How does a small helical protein hold on to a surface made mostly of loops, where greasy side chains lie among charged groups and exposed backbone? That was the problem posed by this site on a C-type lectin domain-containing protein from oysters (Ostreidae). Every structure and binding outcome here was computed, and none was measured.

The target sequence: MACQQLLIFICLTGTVQLCCPDGWRKGKNSCYYIGTSLKTWVEASGICQAFHSELVVINDAEENFLLKKIITNIKGAFSTNFWMDGSDQITEGLWVWASTMETIRYTNWEQGEPNNYIGIAEDCLELYLSNFKWNDIRCTHANHFICEKELTTQDQVGELVGKR

The starting minibinder, 87 residues long: DEAERLMRRVLDLIREAGAPVSEEAYREIVRAFKERDYVAVVRLMTENGLIMALLGHREALQAFKKAMGGGRQVSRALSEYSALRRQ

Predicted complex (target, then binder):
């Protein structure tokens, strides 16, 4: 059900359902924006912040699988991997979600990762396009990116407040 | 001392780069640092939206790591902060 049709449905039935802004993909509890431009980690984070969102935080295997489904359904759009919110730039080997500074508990590392062969300790977290496992890579690398924000009724009303 | 000067340098650098370091945030972060309340340092920087500016400023990030006394103390502060947020 499209967000516009949902608003009409709410008026007729009195039930509230959550939806995402145009251009965002709906998940269980979140909306995702799949950025196709190639950006450094800091640049991608800045774009997400301009959208009143953050780089994606993947909290469990269900969310990881959902993102796999979303991305693989967008045929022919991608040439590389996707930035996530994770980084160990502050303390080598200690991965945190940068938006909250919470230590990362759920991980989906590619076999043998994180592995920085040349001792580049200050890395950022990427989601592999090939298999949706996680890898550490230099934060200045150019990748696609995924923004995430909460799925709320505010997004329905937010159409009246303007574009994000 | 030298560690305190480094923390002030961190805040000065990111402020000069455009981060929203208010005078109140500056004082609170320096006070927490002087009291060795490193969990509060992490909390205050996060709550005032300064972390991304820090991560995007190489010189400031290096000074921050040095001021905090290296990886063990930073790691402990981050882990403790993370645990408190989950409460």
């Amino acid at each position: 059900m499209a967000c516009q049709q949902l608003l009409i449905f709410i008026c007729l039935t009195g039930t509230v359902q959550l939806c995402c802004p145009d251009g965002w993909r709906k998940g269980k509890n979140s909306c995702y924006y799949i950025g196709t431009s190639l950006k450094t980690w800091v640049e991608a984070s800045g774009i997400c912040q301009a959208f009143h969102s953050e780089l994606v935080v993947i909290n469990d295997a269900e969310e990881n699988f959902l993102l796999k489904k979303i991305i693989t359904n967008i045929k022919g759009a991608f040439s590389t991997n996707f930035w996530m919110d994770g980084s160990d730039q502050i303390t080598e080997g200690l991965w945190v979600w940068a938006s909250t500074m919470e230590t990362i508990r759920y991980t989906n590392w590619e076999q043998g990762e994180p592995n920085n062969y040349i001792g580049i300790a200050e890395d950022c977290l990427e989601l592999y396009l090939s298999n949706f496992k996680w890898n550490d890579i230099r934060c200045t690398h150019a990748n696609h990116f995924i923004c995430e924000k909460e799925l709320t009724t505010q997004d329905q009303v937010g159409e009246l407040v303007g574009k994000r | 001392d030298e560690a305190e000067r480094l923390m002030r340098r961190v805040l000065d650098l990111i402020r000069e780069a455009g981060a929203p370091v208010s005078e109140e945030a500056y004082r609170e972060i320096v006070r927490a640092f002087k009291e060795r309340d490193y969990v509060a340092v992490v909390r205050l920087m996060t709550e005032n939206g300064l972390i991304m500016a820090l991560l995007g400023h190489r010189e400031a990030l290096q000074a921050f790591k040095k001021a905090m006394g290296g990886g063990r103390q930073v790691s402990r502060a981050l882990s403790e902060y993370s645990a408190l947020r989950r409460q």

Each trial mutated the binder and was compared with the baseline, meaning the best design up to that point.

The first trial assessed p.Gly56Ser/p.Arg58Leu. Gly56, in helix 4, grazed target Val42, while Arg58, in helix 5, had no steady partner. The variant was predicted to perform like the baseline and was set aside. Ser56 settled against Val42, Leu58 found no partner, and binder Lys65 lost its salt bridge to target Glu122, so a gain and a loss may have cancelled.

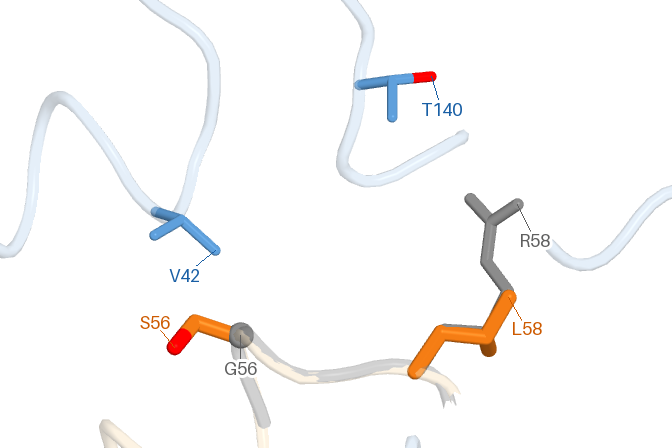
Here is p.Gly56Ser/p.Arg58Leu, with old side chains gray, new ones orange, and target Val42 and Thr140 blue. The close-ups each come from a single predicted structure, whose polar contacts are dashed; the text counts only contacts that most of the models share.

In p.Ile51Arg/p.Arg86Glu, helix 4 exchanged an isoleucine resting on target Met101, and helix 6 an arginine that hydrogen-bonded to the backbone of target Thr103 and lay against target Arg105. Computed binding was weaker than the baseline's. Arg51 bonded to the target backbone at Ala98 and Ser99, and Glu86 paired with Arg105 but released Thr103. The new polar contacts apparently did not repay the losses, though either mutation could have been responsible.

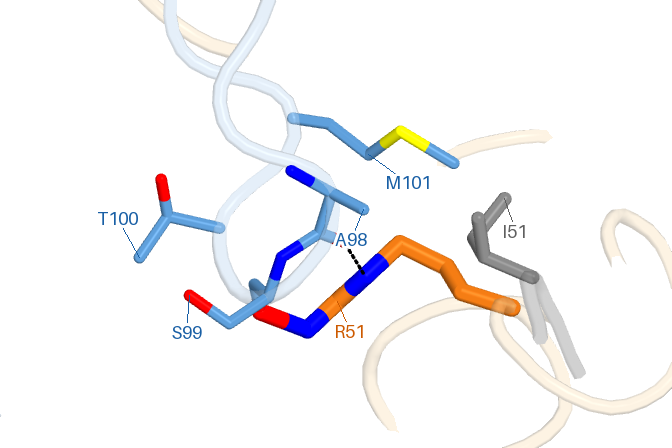
The p.Ile51Arg site beside target Ala98 through Met101.

Next came p.Gly71Thr/p.Arg86Asn, both in helix 6, where Gly71 brushed target Thr91 and Arg86 held target Thr103. In the model, the pair appeared to impair binding. Thr71 leaned on Thr91, but Asn86 lost the hydrogen bond and only skimmed target Arg105. Asparagine's shorter reach was a plausible cause, although it was not tested alone.

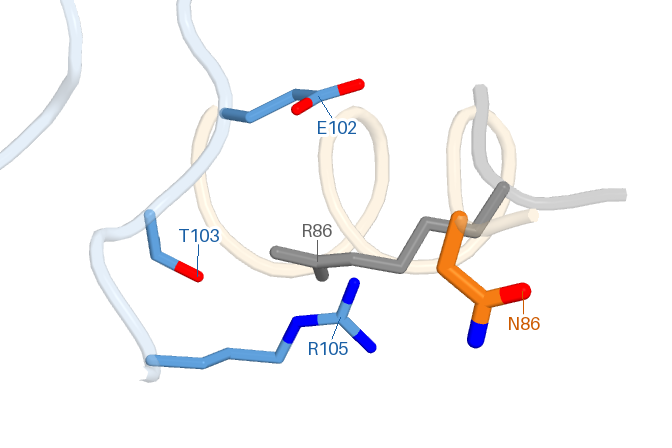
The p.Arg86Asn site with target Glu102, Thr103 and Arg105.

The mutation p.Leu78Val shortened a helix 6 side chain that rested on target Leu94. The predicted interaction gained greatly in strength, and this variant became the baseline. Val78 kept Leu94 and also met target Met101, while binder Val74 came against target Thr91. A smaller residue had reached further across the surface, perhaps because it let the helix seat more closely.

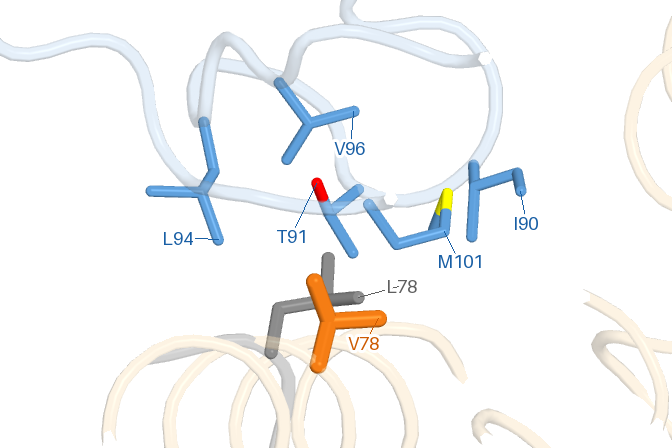
The p.Leu78Val site among target Ile90, Thr91, Leu94, Val96 and Met101.

Then p.Arg86Glu was tried alone. Arg86 bonded to both the backbone and side chain of target Thr103, despite the like charge of nearby target Arg105. Introducing glutamate lowered the predicted affinity. Glu86 formed the salt bridge to Arg105 that you might expect, but surrendered the Thr103 bonds, which suggested that those mattered more than matching charges.

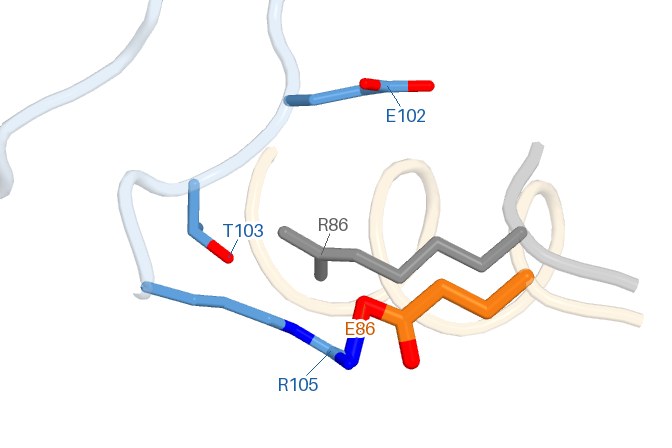
The p.Arg86Glu site facing target Thr103 and Arg105.

The following trial assessed p.Tyr81Met, replacing a helix 6 ring that lay against target Met101. The modelled binder performed like the baseline, which stayed in place. Met81 made only glancing contact with target Thr100 and Met101, but binder Phe64 reached target Ile90 and binder Val78 reached target Val96. Such adjustments may have compensated for the ring.

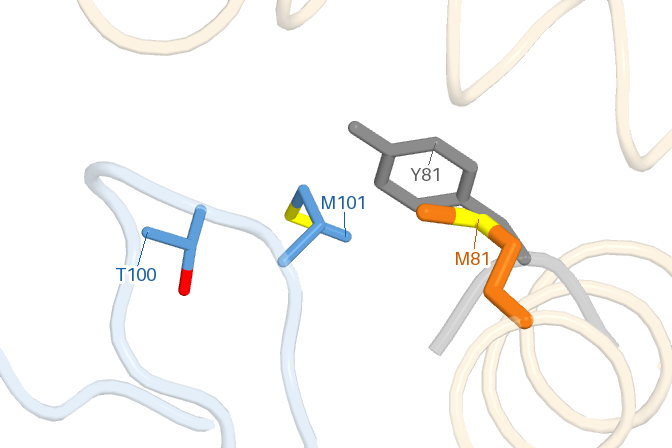
The p.Tyr81Met site beside target Thr100 and Met101.

With p.Val74Tyr/p.Arg85His, helix 6 changed where Val74 touched target Ile90 and Thr91, and where Arg85 lay along target Thr100 and formed a salt bridge with target Glu102. Predicted binding was far weaker than the baseline's. Tyr74 spread onto target Leu94 and Met101, while His85 lost the bridge and scarcely reached Glu102. Crowding by tyrosine, the missing charge pair, or both could have been to blame.

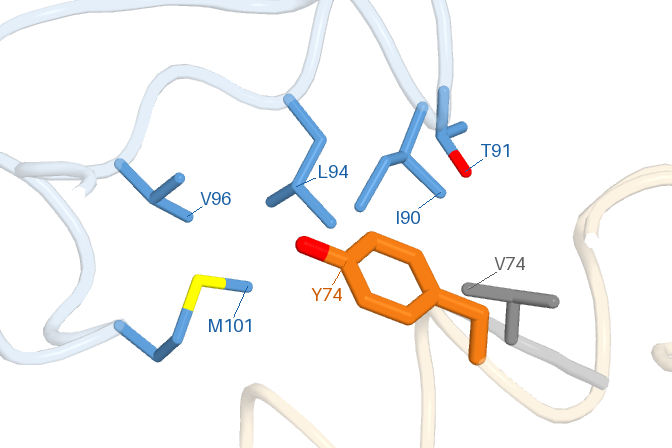
The p.Val74Tyr site among target Ile90, Thr91, Leu94 and Met101.

What was modelled next was p.Ser82Met. This helix 6 serine nestled against target Glu102 and Thr103, hydrogen-bonding to the threonine's backbone and side chain. The mutation appeared to impair predicted binding severely. No reliable bound arrangement emerged, so the new contacts were unknown. Methionine lacks a hydroxyl and was probably too long for so close an approach.

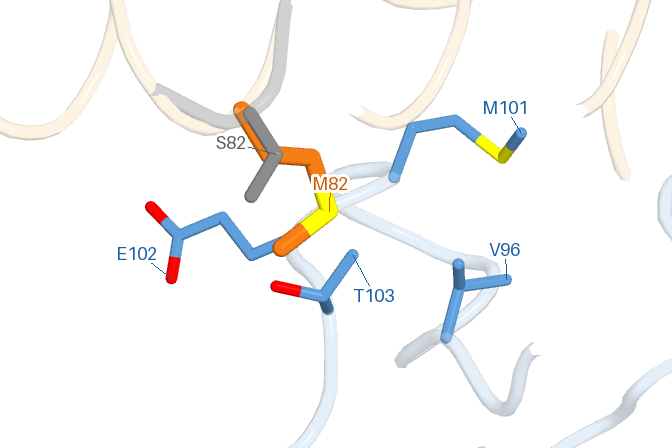
The p.Ser82Met variant laid onto the baseline's pose, near target Met101, Glu102 and Thr103.

The pair p.Ile51Trp/p.Ser75Phe put aromatic rings where Ile51 touched target Ile90 and Met101, and where Ser75, in helix 6, touched target Thr91. The computed interaction lost a great deal of strength. Trp51 kept the same partners and Phe75 added target Leu94, but binder Thr46, Val74 and Arg85 all lost some packing. The rings may have propped the surfaces apart.

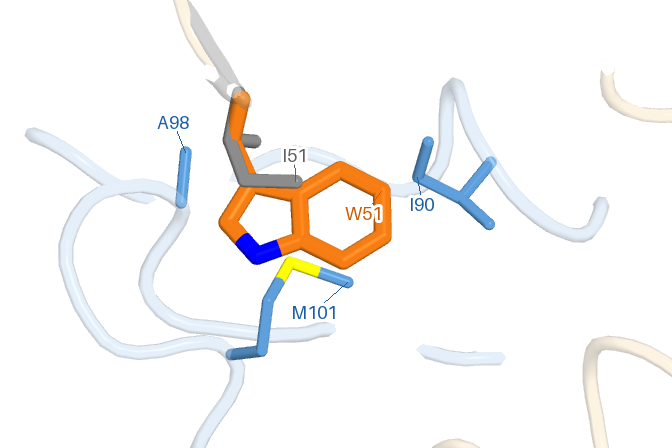
The p.Ile51Trp site with target Ile90, Ala98 and Met101.

What about p.Ser75Phe alone, at that same contact with target Thr91? Introducing it lowered the predicted affinity, though less than the pair had. Phe75 again touched target Thr91 and Leu94, with nothing lost elsewhere, so the contacts did not explain the decline. The comparison did suggest that Trp51 had carried an additional cost.

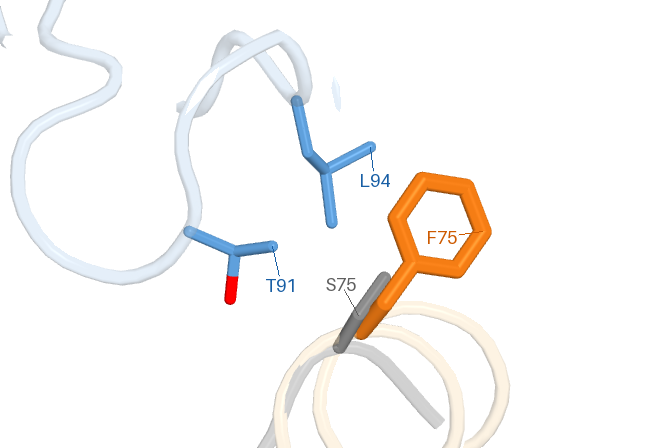
The p.Ser75Phe site beside target Thr91 and Leu94.

Back in helix 4, a trial assessed p.Leu55Asp, at a leucine lying against target Trp41, Gln89 and Ile90. The binder was predicted to underperform the baseline by a wide margin, and it could not be placed on the target with confidence. Burying a carboxylate means stripping away its water, a cost this largely nonpolar patch presumably could not repay.

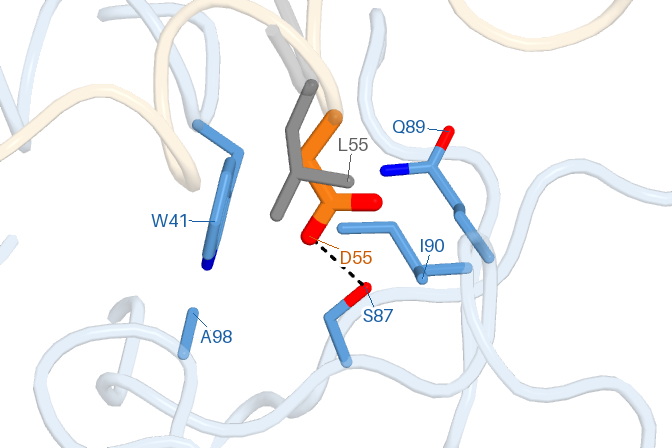
The p.Leu55Asp site among target Trp41, Gln89 and Ile90.

In p.Gly56Ala/p.Gly71Arg, the first glycine had grazed target Val42 and the second had no steady contact in this baseline. Modelled binding was stronger, and both mutations were carried forward. Ala56 rested on Val42, and Arg71 formed a salt bridge with target Glu92, although binder Ser75 eased away from target Thr91. Either new contact might have helped, and replacing glycines may also have steadied the helices.

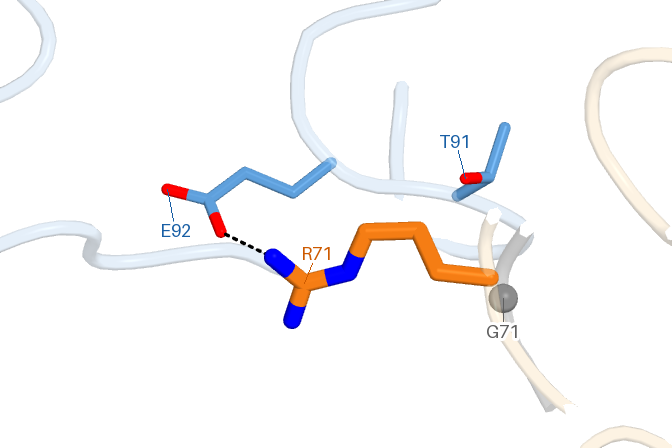
The p.Gly71Arg site beside target Thr91 and Glu92.

The next mutation modelled was p.Arg86Val, again at the arginine bonded to target Thr103. It was predicted to impair binding. Val86 still touched target Arg105, but its side chain could not hydrogen-bond, and binder Arg85 slipped off target Thr100. As with glutamate and asparagine, losing the hold on Thr103 seemed the likeliest cause.

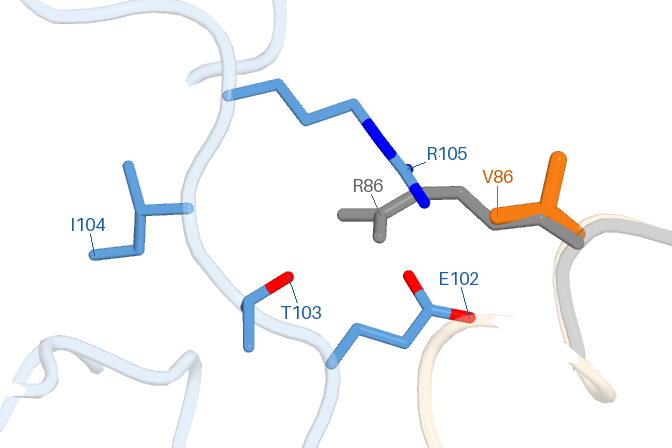
The p.Arg86Val site along target Glu102 through Arg105.

With p.Tyr81Lys, a charged chain replaced the ring lying on target Met101. The computed interaction lost much of its strength. Lys81 bonded to the backbone of target Thr100 but left Met101, and binder Ser82, Arg85 and Arg86 all loosened their hold on that loop. Since methionine had been tolerated, the trouble was probably the charge more than the missing ring.

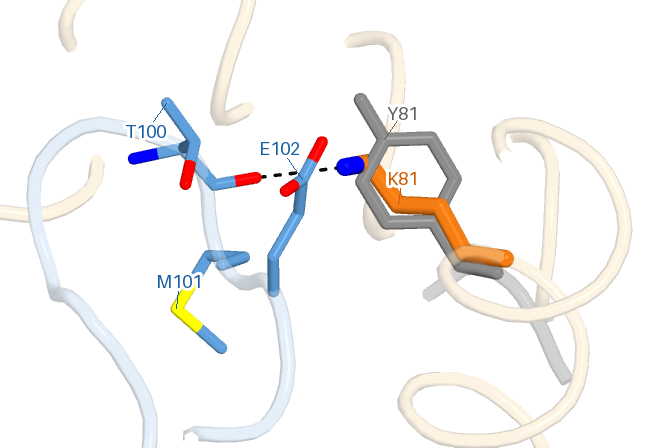
The p.Tyr81Lys site with target Thr100, Met101 and Glu102.

In p.Thr46Leu/p.Gln62Tyr, the helix 3 threonine had touched target Thr100 and Met101, while the helix 5 glutamine had no lasting partner. Introducing the pair kept the predicted affinity about level, and the baseline stood. Leu46 met the same target residues and Tyr62 stayed unengaged, suggesting some latitude at both positions.

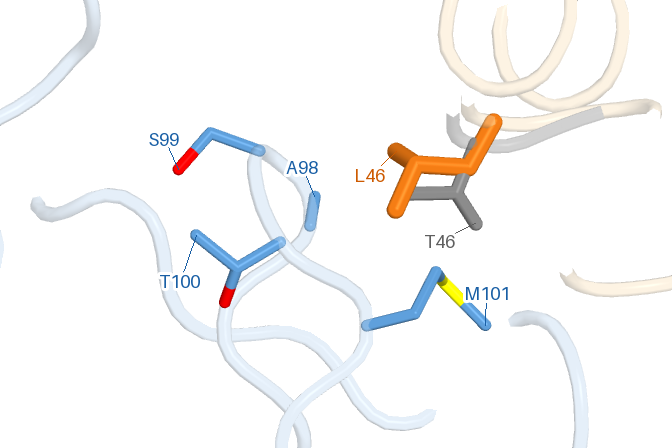
The p.Thr46Leu site along target Ala98 through Met101.

Another trial assessed p.Arg71Lys/p.Ser75Ala, where Arg71 paired with target Glu92 and Ser75 skimmed target Thr91 and Leu94. In the prediction, the variant performed like the baseline and was not kept. Ala75 remained marginal, and Lys71 lost the salt bridge despite retaining the charge. That bridge therefore looked dispensable, a caution against crediting it for the earlier gain.

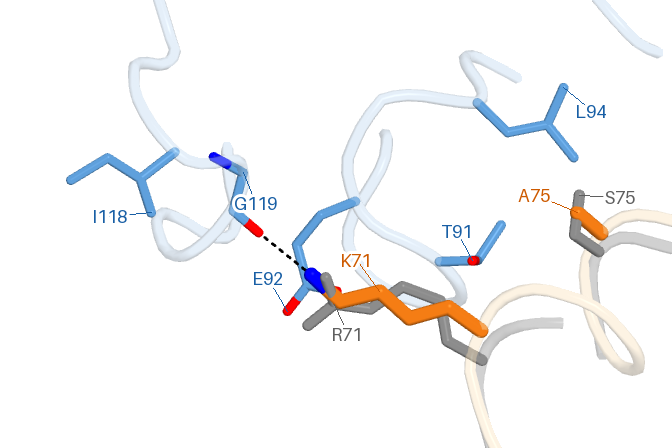
The p.Arg71Lys/p.Ser75Ala sites near target Thr91, Glu92 and Leu94.

For p.Leu61Ser/p.Arg71Val, the contacts in question were those of Leu61, in helix 5, with target Ile90, and of Arg71 with target Glu92. Computed binding was weaker than the baseline's. Ser61 hardly reached Ile90, Val71 touched Glu92 without a charge pair, and binder Lys65 lost its bond to the backbone of target Gln89. As the bridge had seemed dispensable, thinner cover over Ile90 was a reasonable suspect, though neither mutation was isolated.

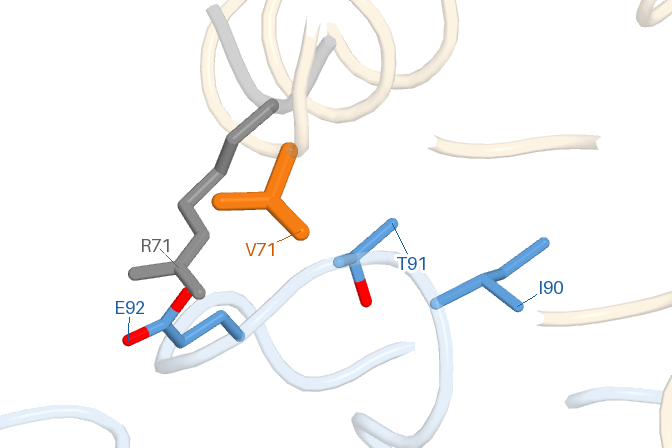
The p.Arg71Val site beside target Ile90, Thr91 and Glu92.

Then p.Met52Ile/p.Val74Leu was modelled. Met52, in helix 4, lay against target Trp41, Gln49 and Ala98, and Val74 against target Thr91. The pair appeared to enhance predicted binding and was kept. Ile52 held Trp41 and Gln49 while trading Ala98 for target Ser45, and Leu74 extended to target Ile90. A closer nonpolar fit at either position could have accounted for the gain.

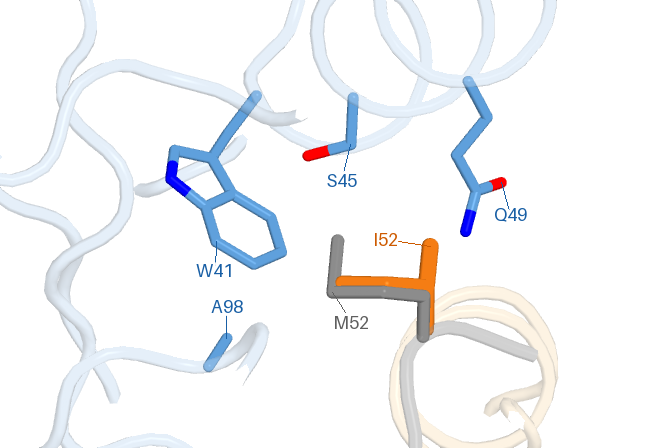
The p.Met52Ile site among target Trp41, Ser45, Gln49 and Ala98.

That variant ranked best overall, carrying p.Met52Ile/p.Gly56Ala/p.Gly71Arg/p.Val74Leu/p.Leu78Val. It was predicted to bind far better than the start, with a confidently modelled interface.

Its sequence: DEAERLMRRVLDLIREAGAPVSEEAYREIVRAFKERDYVAVVRLMTENGLIIALLAHREALQAFKKAMGGRRQLSRAVSEYSALRRQ

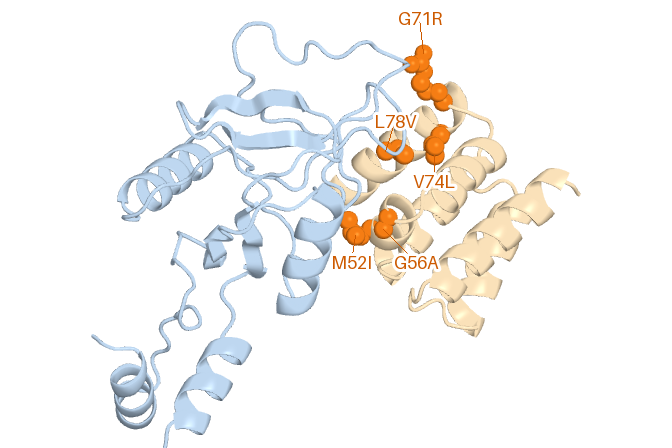
The whole final complex, with the target pale blue, the binder pale orange, and side chains that differ from the start as orange spheres.

So what did this target want from a binder? First, the predictions favored modestly sized nonpolar side chains over its greasy patches. Binder Ile52 and Leu55 covered target Trp41, binder Leu55 and Leu74 met target Ile90, and binder Ile51, Val78 and Tyr81 gathered around target Met101. Valine at 78 was the only gain traced to a single mutation, while position 81 accepted either tyrosine or methionine. Alanine at 56 and arginine at 71 were favored together over glycines, although the arginine's salt bridge did not persist in the final model.

Second, the predictions favored precise polar contacts along the target loop at Glu102 and Thr103. That meant a small serine at binder position 82 and a long arginine at 86, both bonded to Thr103, and, less certainly, an arginine at 85 paired with Glu102.

They disfavored aspartate at binder position 55, lysine at 81, and bulk at 75 or 82, with large rings at 51 and 74 also suspect. And they argued against trading the hydrogen bonds to target Thr103 for a salt bridge to target Arg105, however attractive that charge pair looked.